# Fitting a nanobody to archaeal translation initiation factor 1A

The surface this nanobody covers on archaeal translation initiation factor 1A includes a loop of alternating aromatic and acidic residues, along with basic side chains from nearby strands and a helix.

Target sequence: MLKRKVLSEEELKELVLPGEGQVLGVVVRMLGYDRLIVRCDDGKERLCRISGKLKRKVWIREGDVVLVSPWEFDSSRGDVVWRYTVNQVDWLKTNGYLKMNI

Starting nanobody: QVQLQESGGGLVQAGGSLRLSCTTSGFNSDIIFLSWFRQAPGEEREFVGAIDLEDGDTYYADSVKGRFTISRDNAKNTFYLQMNSLKTEDTAVYYCAAGDSGSLRAEKYAYWGQGTQVTVSS

The two are predicted to dock like this:
């Protein structure tokens, strides 16, 4: 049984949870030019683009857990809108938000 | 300040063609789609098509696919909606909109033009 991970008050306030239509995923491969392949928790593998807002804040690498907004007019595509820290990923697992085995 | 302005609307007979323009200024790097919507009286705004501003890929509603084409002229900061084989059902106010996600829903788009009327007569 995994022990519950504790986030600081500030880490918890900054924790982005999936909203309507959004899915969690793991980065499988970086393709350059802010494009990447994400294996998503809904069972789809998507060609994604890093959101312009996010790419100025963080580096994203293979193995990172990310939040994806799938494109409505092409659900095989999506935008990466958040990247989780290791502590946040552990919290997501412990609290039932992350369905895939990472 | 992000600005969008449509032009080129008018009256056209069914089977005819019309090209709409959307002149843009002030786009920031967070804007990644330019989309066209239309609205007939008493209806909700309906998605027509979109262009991905980074890679140029285009997407269309089924009702217009094969008849409408979106293109851009970067030198003029202008996007076009070429409408061919027009039907009376295409009569509507046409809007261009800009946003940071690939959505069919009008409320996901932050920036809008004022609209241009297209009327297709039989």
């Amino acid at each position: 049984m995994l022990k519950r991970k504790v986030l600081s008050e500030e880490e918890l306030k900054e924790l982005v949870l999936p909203g309507e239509g959004q899915v969690l995923g793991v980065v499988v491969r970086m393709l350059g030019y802010d494009r990447l392949i994400v294996r998503c928790d809904d069972g789809k593998e998507r060609l994604c683009r890093i959101s312009g807002k996010l790419k100025r804040k963080v580096w994203i690498r293979e193995g990172d857990v990310v939040l994806v907004s799938p494109w409505e007019f092409d659900s095989s595509r999506g935008d990466v809108v958040w990247r989780y820290t290791v502590n946040q990923v552990d919290w997501l697992k412990t609290n039932g938000y992350l369905k895939m085995n990472i | 300040q992000v600005q969008l302005q449509e032009s080129g609307g008018g009256l056209v007979q069914a089977g005819g063609s019309l090209r709409l323009s959307c002149t843009t200024s002030g786009f920031n790097s967070d804007i990644i789609f330019l989309s066209w919507f239309r609205q007939a009286p008493g209806e909700e705004r309906e998605f027509v098509g979109a262009i991905d501003l980074e890679d140029g890929d285009t997407y269309y509603a089924d009702s217009v696919k094969g008849r409408f084409t979106i293109s851009r002229d970067n030198a003029k900061n202008t996007f076009y909606l070429q409408m061919n084989s027009l039907k009376t059902e295409d009569t509507a106010v046409y809007y261009c909109a800009a946003g940071d996600s690939g959505s069919l829903r009008a409320e996901k788009y932050a920036y809008w033009g004022q609209g241009t009327q297209v009327t297709v007569s039989s």

Numbering is sequential along each chain and follows no antibody scheme. All structures and changes in binding are computed, not measured. Each design makes replacements in the reference, the best binder so far, which is initially the starting nanobody.

## 1. Ile32Lys

Does Ile32Lys retain less affinity than the reference? No, it is predicted to hold more, and becomes the reference. In CDR1, isoleucine grazes target Arg49 and Asp79, and lysine only Arg49. Some contacts with target Lys53 and Arg56 also disappear, so the contacts leave the gain unexplained.

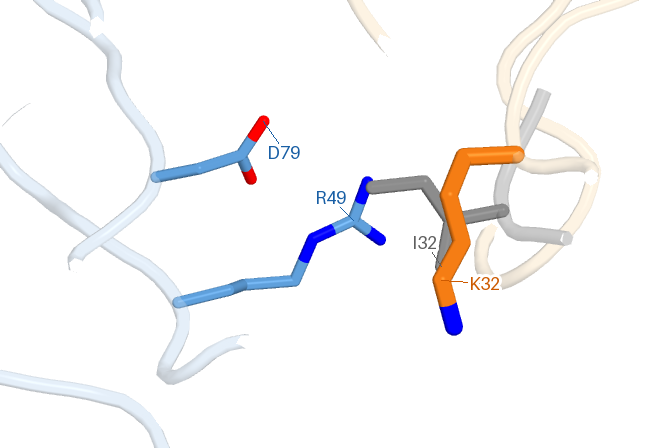
Ile32Lys beside target Arg49 and Asp79, with the old side chain gray, the new orange and target residues blue. Here and below, any dashes link polar atoms that lie close in one sampled model; the discussion ignores those that don't recur across predictions.

## 2. Phe33Tyr

Would Phe33Tyr compromise the binder's hold? Yes, the predicted loss is severe. This CDR1 phenylalanine rests against target Trp71 and Phe73, whereas the variant cannot be placed reliably. The added hydroxyl may be unwelcome among nonpolar rings.

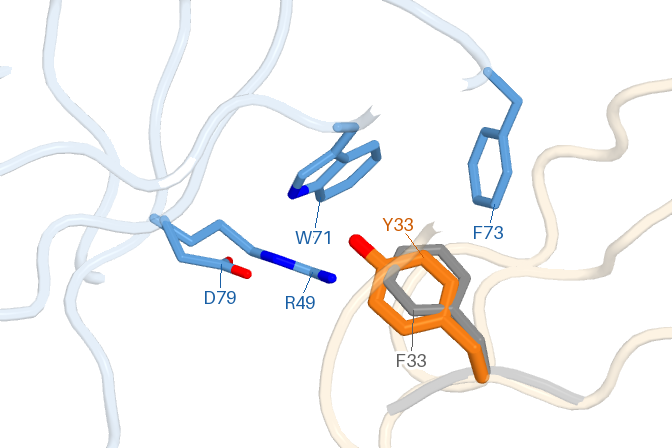
Phe33Tyr laid onto the earlier pose, with target Arg49, Trp71, Phe73 and Asp79.

## 3. Ala50Phe/Gly102Arg

How does Ala50Phe/Gly102Arg look for binding? Poor; predicted binding deteriorates. Originally, Ala50 in CDR2 touches target Phe73, and Gly102 in CDR3 hydrogen-bonds backbone to backbone with target Glu72. Both new side chains meet target Trp71 and Phe73, and arginine pairs with target Asp79 but approaches the like-charged Arg49. The pose shifts and binder Phe33 and Phe47 lose their packing, suggesting that added bulk displaces useful contacts.

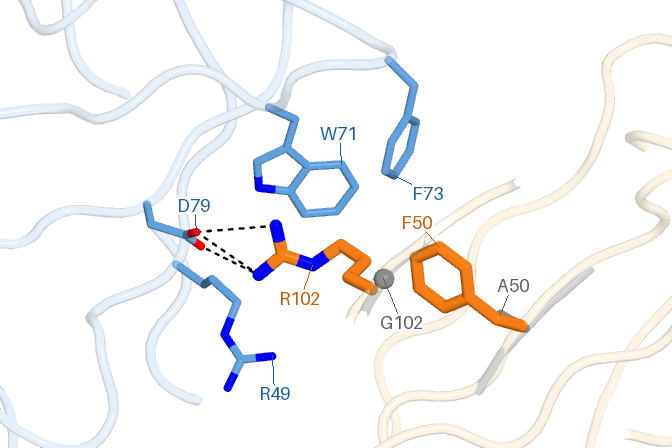
Ala50Phe/Gly102Arg, with the old binder laid onto the new pose, beside target Arg49, Trp71, Phe73 and Asp79.

## 4. Asp55Asn

In which direction does Asp55Asn push binding? Sharply downward in the prediction, leaving no dependable pose. This CDR2 aspartate only skims target Arg49 and Arg77, but asparagine is similar in shape and neutral, so lost charge attraction is a plausible cause.

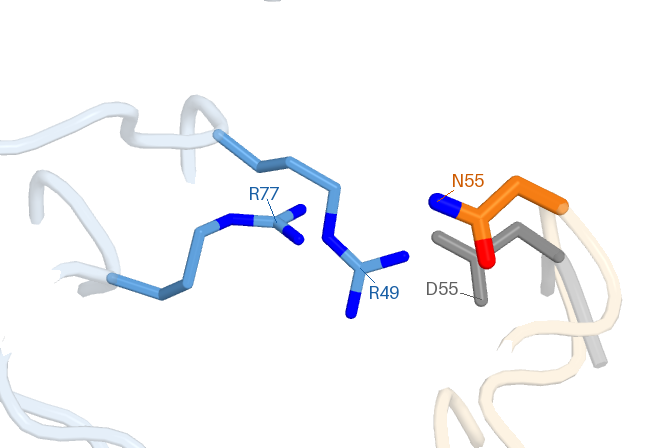
Asp55Asn near target Arg49 and Arg77.

## 5. Asp57Asn

Does Asp57Asn retain less affinity than the reference? Yes, it is computed to retain less. Aspartate lightly touches target Arg77, while asparagine finds no lasting partner. Even a loosely placed negative charge seems useful here.

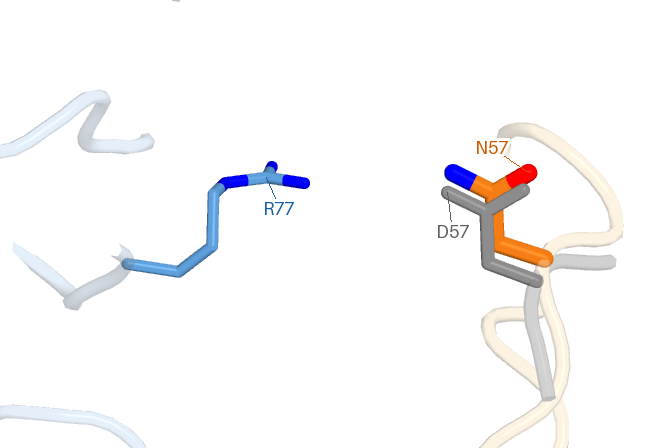
Asp57Asn near target Arg77.

## 6. Ser103Asn

Would Ser103Asn loosen the binder's grip? Unlikely; the modelled grip tightens, and this design, still carrying Lys32, becomes the reference. Serine's hydrogen bond to target Glu72 gives way to packing against that residue. Binder Ser101 also gains a hydrogen bond to target Asp79, so the benefit may be indirect.

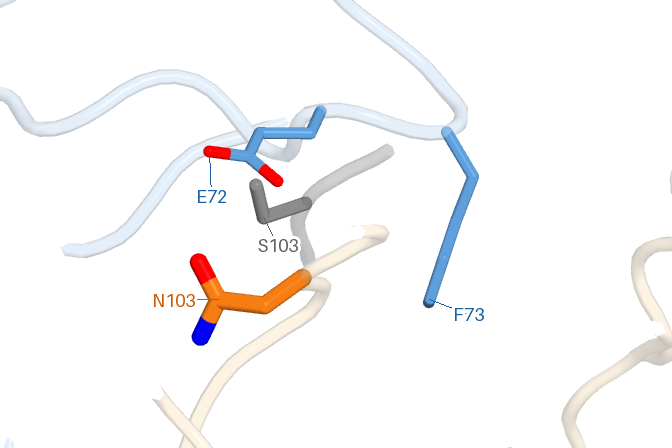
Ser103Asn beside target Glu72 and Phe73.

## 7. Phe33Val/Ala50Leu

How does Phe33Val/Ala50Leu look for binding? Very poor; predicted binding falls steeply, with no trustworthy pose. In the reference, both positions contact target Phe73, and the phenylalanine also meets Trp71. Enlarging one side chain apparently cannot compensate for shrinking the other.

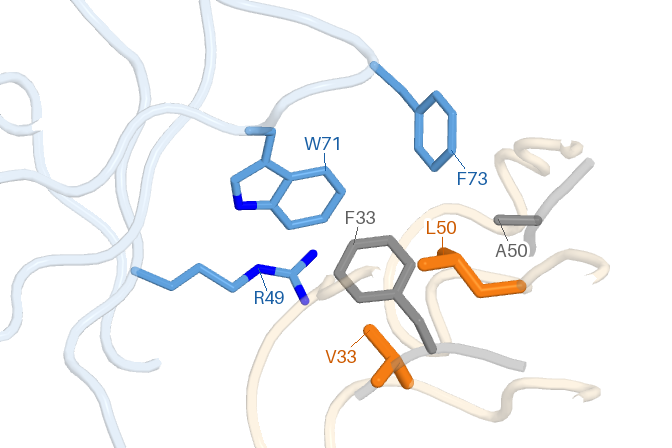
Phe33Val/Ala50Leu with target Arg49, Trp71 and Phe73.

## 8. Asn103Ser/Leu104Ala

Which way does Asn103Ser/Leu104Ala move binding? Far downward, by prediction. Serine recovers its hydrogen bond to target Glu72, while binder Ser101 loses its bond to target Asp79. Alanine keeps leucine's backbone bond to target Glu72 but forfeits its packing against Glu72 and Phe73. Serine alone already ranks below asparagine, and the missing leucine probably deepens the loss.

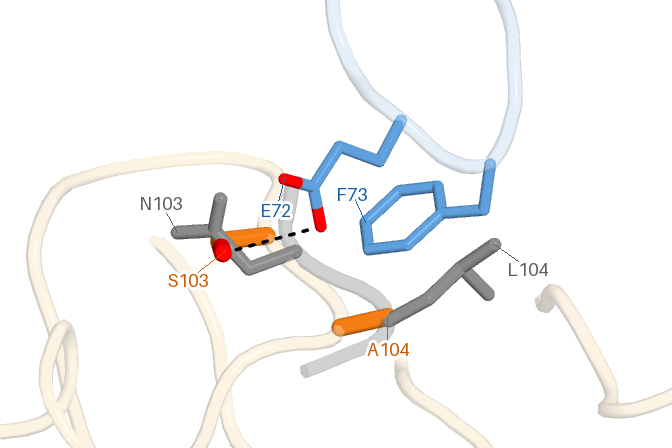
Asn103Ser/Leu104Ala beside target Glu72 and Phe73.

## 9. Phe33Leu/Tyr59Ile

Does Phe33Leu/Tyr59Ile keep less affinity than the reference? Yes, far less is predicted, and its placement is uncertain. Binder Phe33 lies against target Trp71 and Phe73, and binder Tyr59 against target Phe73 and Asp74. Branched side chains may substitute poorly for flat rings, though either replacement could be responsible.

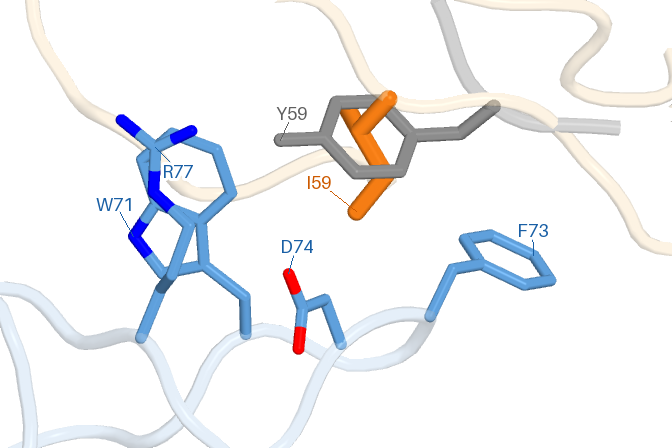
Tyr59Ile with target Trp71, Phe73, Asp74 and Arg77.

## 10. Asp52Asn

Would Asp52Asn compromise the hold on the target? Yes, a weaker hold is expected. Aspartate forms a salt bridge with target Arg49, whereas asparagine merely brushes Trp71 and Arg77. Binder Lys32 and Asp100 gain contacts with that same Arg49, apparently without making up for the missing charge.

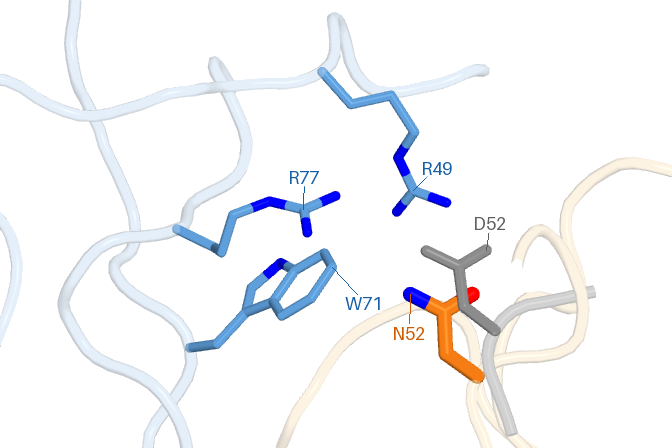
Asp52Asn near target Arg49, Trp71 and Arg77.

## 11. Gly102Met/Asn103Lys

What is the outlook for Gly102Met/Asn103Lys? Bleak; computed binding deteriorates greatly, and no convincing pose emerges. Both original residues engage target Glu72, glycine through its backbone and asparagine by packing. Although lysine could attract that glutamate, longer side chains may disturb CDR3's close fit.

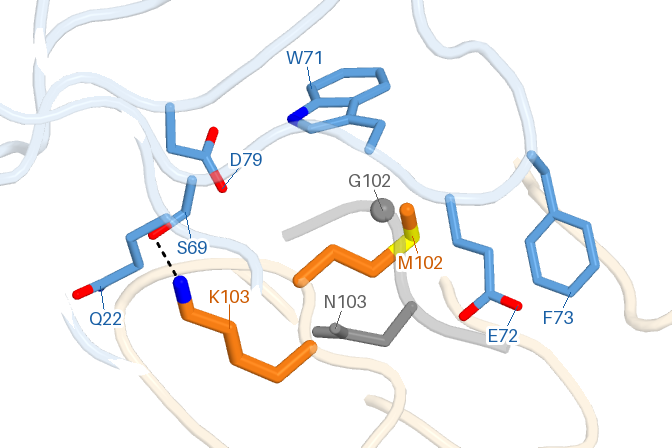
Gly102Met/Asn103Lys with target Gln22, Ser69, Trp71, Glu72, Phe73 and Asp79.

## 12. Ser101Asp/Leu104Asp

In which direction does Ser101Asp/Leu104Asp push binding? Steeply downward in the prediction, with the pose unresolved. Serine hydrogen-bonds to target Asp79, and leucine lies against target Glu72 and Phe73. Aspartates would probably repel those acidic residues while sacrificing nonpolar contact.

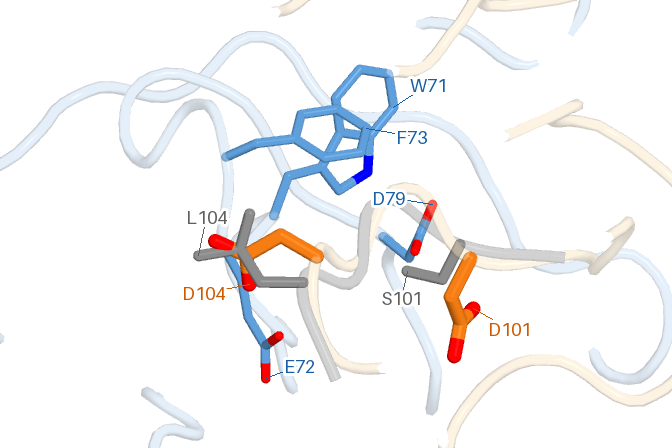
Ser101Asp/Leu104Asp laid onto the earlier pose, with target Trp71, Glu72, Phe73 and Asp79.

## 13. Asp52Glu

Does Asp52Glu retain less affinity than the reference? Yes, predicted affinity drops. Glutamate preserves the salt bridge to target Arg49 and reaches Trp71, while binder Asp57 gains a bridge to target Arg77. However, binder Glu54 loses its bridge and packing with target Arg49, suggesting that the extra length dislodges a useful neighbor.

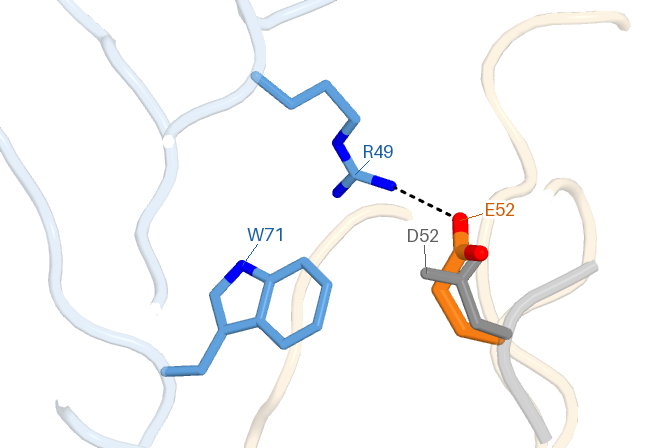
Asp52Glu beside target Arg49 and Trp71.

## 14. Ser101Leu/Leu104Thr

Would Ser101Leu/Leu104Thr weaken the binder's hold? Yes, the modelled hold weakens. Position 101 trades its hydrogen bond to target Asp79 for packing. Threonine at 104 keeps the contacts with target Glu72 and Phe73 and adds a hydrogen bond to the former. The cost may come from covering a charge with leucine, or from less nonpolar bulk at 104.

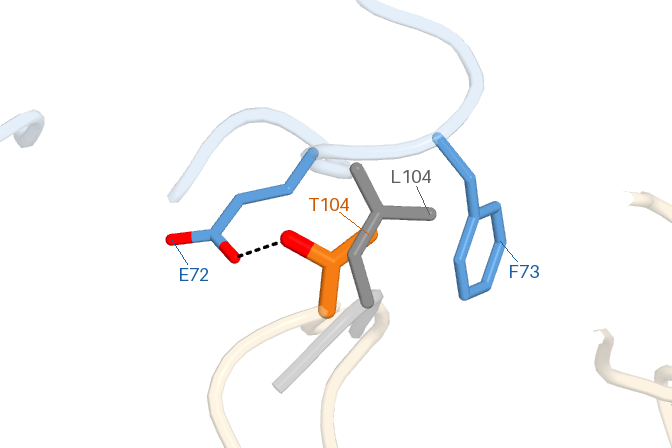
Leu104Thr beside target Glu72 and Phe73.

## 15. Ser29Gly/Tyr59Val

How does Ser29Gly/Tyr59Val look for binding? Very poor; predicted binding plunges, without a credible pose. Serine only grazes target Arg56, whereas tyrosine presses against target Phe73 and Asp74. The lost ring is the likelier cause, although glycine could also loosen CDR1.

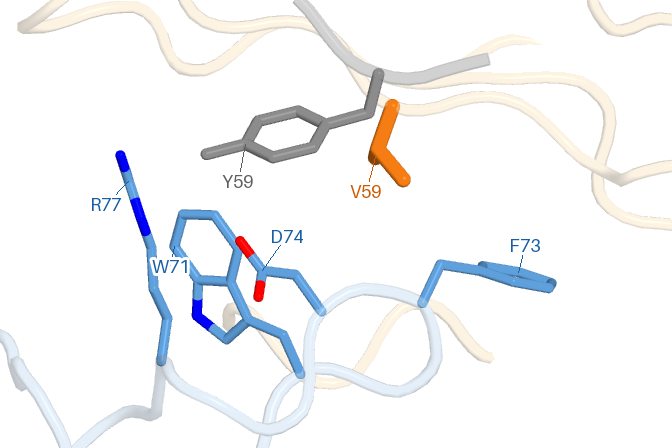
Tyr59Val with target Trp71, Phe73, Asp74 and Arg77.

## 16. Asp100Glu/Tyr109Trp

Which way does Asp100Glu/Tyr109Trp push binding? Upward, by prediction, and both replacements join the reference. Aspartate hardly reaches target Asp79, while the longer glutamate rests on target Ser51 and hydrogen-bonds to the backbone of Gly52. Either ring at 109 just skims target Phe73. Glutamate's reach may help, but neither replacement is tested alone.

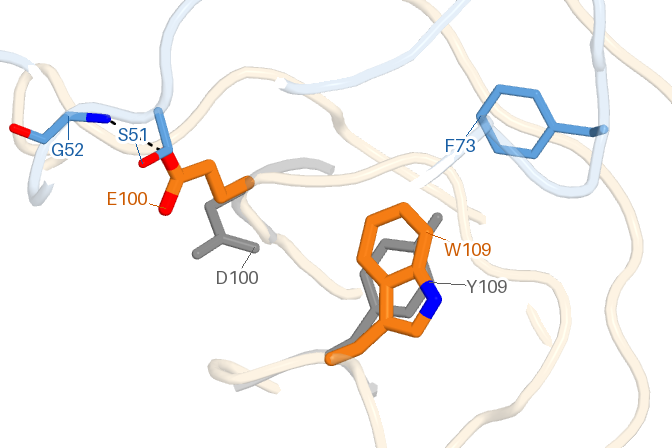
Asp100Glu/Tyr109Trp with target Ser51, Gly52 and Phe73.

## 17. Leu104Ile

Does Leu104Ile retain less affinity than the reference? No, predicted affinity is about the same, and the reference keeps leucine. Isoleucine preserves the backbone bond to target Glu72 and the packing against Glu72 and Phe73, so similar nonpolar bulk seems sufficient.

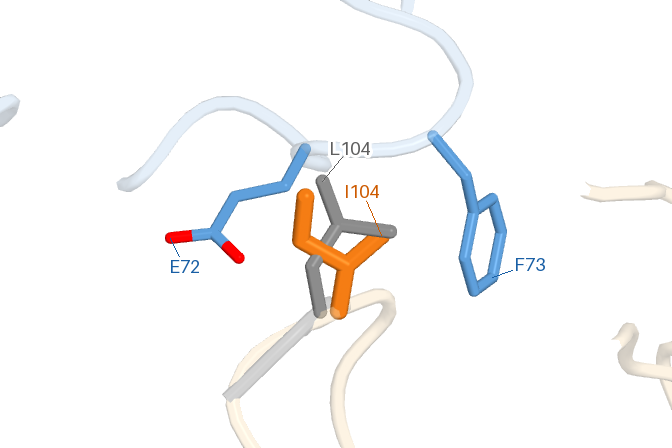
Leu104Ile beside target Glu72 and Phe73.

## 18. Asp52Lys/Gly102Leu

Would Asp52Lys/Gly102Leu compromise the binder's grip? Yes, drastically in the prediction, which yields no reliable pose. Lysine puts a positive charge where aspartate pairs with target Arg49, inviting repulsion. Leucine may also crowd the spot where glycine bonds to the backbone of target Glu72.

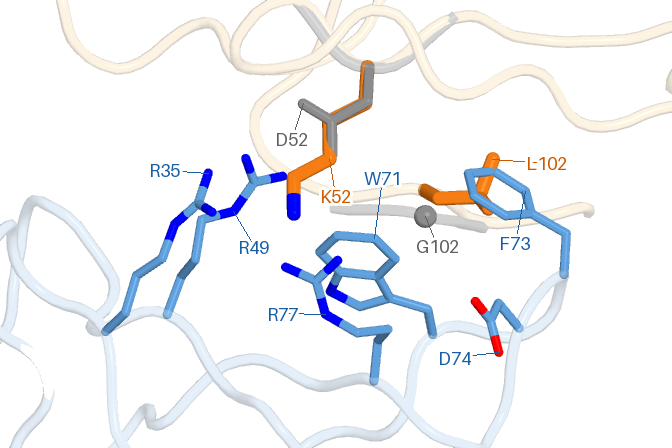
Asp52Lys/Gly102Leu laid onto the earlier pose, with target Arg35, Arg49, Trp71, Phe73, Asp74 and Arg77.

## 19. Tyr59Asp

How does Tyr59Asp look for binding? Very poor; computed binding is much weaker and the placement doubtful. Tyrosine lies against target Phe73 and Asp74. Aspartate probably loses packing with the first and repels the second.

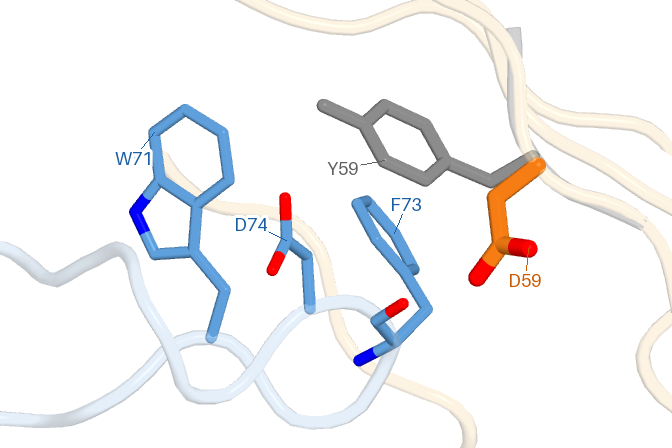
Tyr59Asp laid onto the earlier pose, with target Trp71, Phe73 and Asp74.

## What this target wants

The best overall is design 16, carrying Ile32Lys/Asp100Glu/Ser103Asn/Tyr109Trp. It is predicted to bind far better than the start, with moderate confidence in its interface.

Its sequence: QVQLQESGGGLVQAGGSLRLSCTTSGFNSDIKFLSWFRQAPGEEREFVGAIDLEDGDTYYADSVKGRFTISRDNAKNTFYLQMNSLKTEDTAVYYCAAGESGNLRAEKWAYWGQGTQVTVSS

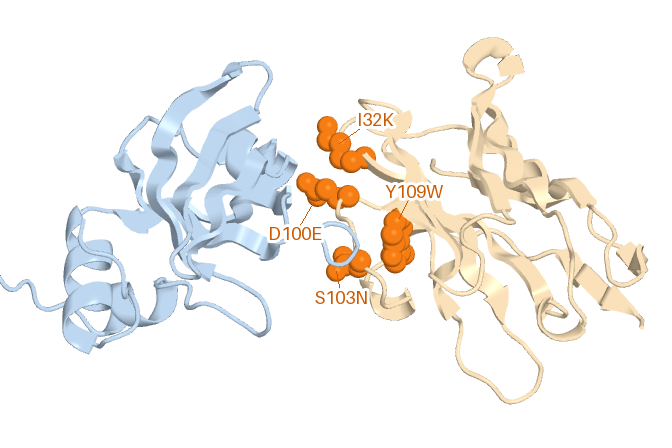
The whole final complex, with the target pale blue, the binder pale orange and side chains that differ from the start as orange spheres.

The predictions favor a nonpolar cradle for target Phe73, formed by binder Phe33, Phe47, Ala50, Tyr59 and Leu104. They support keeping phenylalanine at 33, tyrosine at 59, leucine or isoleucine at 104, and probably a small residue at 50.

Facing target Arg35, Arg49 and Arg77, they favor an acidic CDR2. Binder Asp52, Glu54 and Asp55 form salt bridges in the best design, and Asp57 also appears to help. At 52, length seems to matter as well as charge.

Along target Glu72 and Asp79, the favored CDR3 offers hydrogen bonds from Ser101 and Gly102, packing from Asn103 and a salt bridge from Arg105. Binder Lys32 and the Glu100/Trp109 pair are also preferred, for less certain reasons.

The predictions argue against neutralizing the CDR2 aspartates, adding a hydroxyl at 33 or placing an acid at 59. On the evidence of paired replacements only, they also discourage bulk at 50 and 102 and acids at 101 and 104.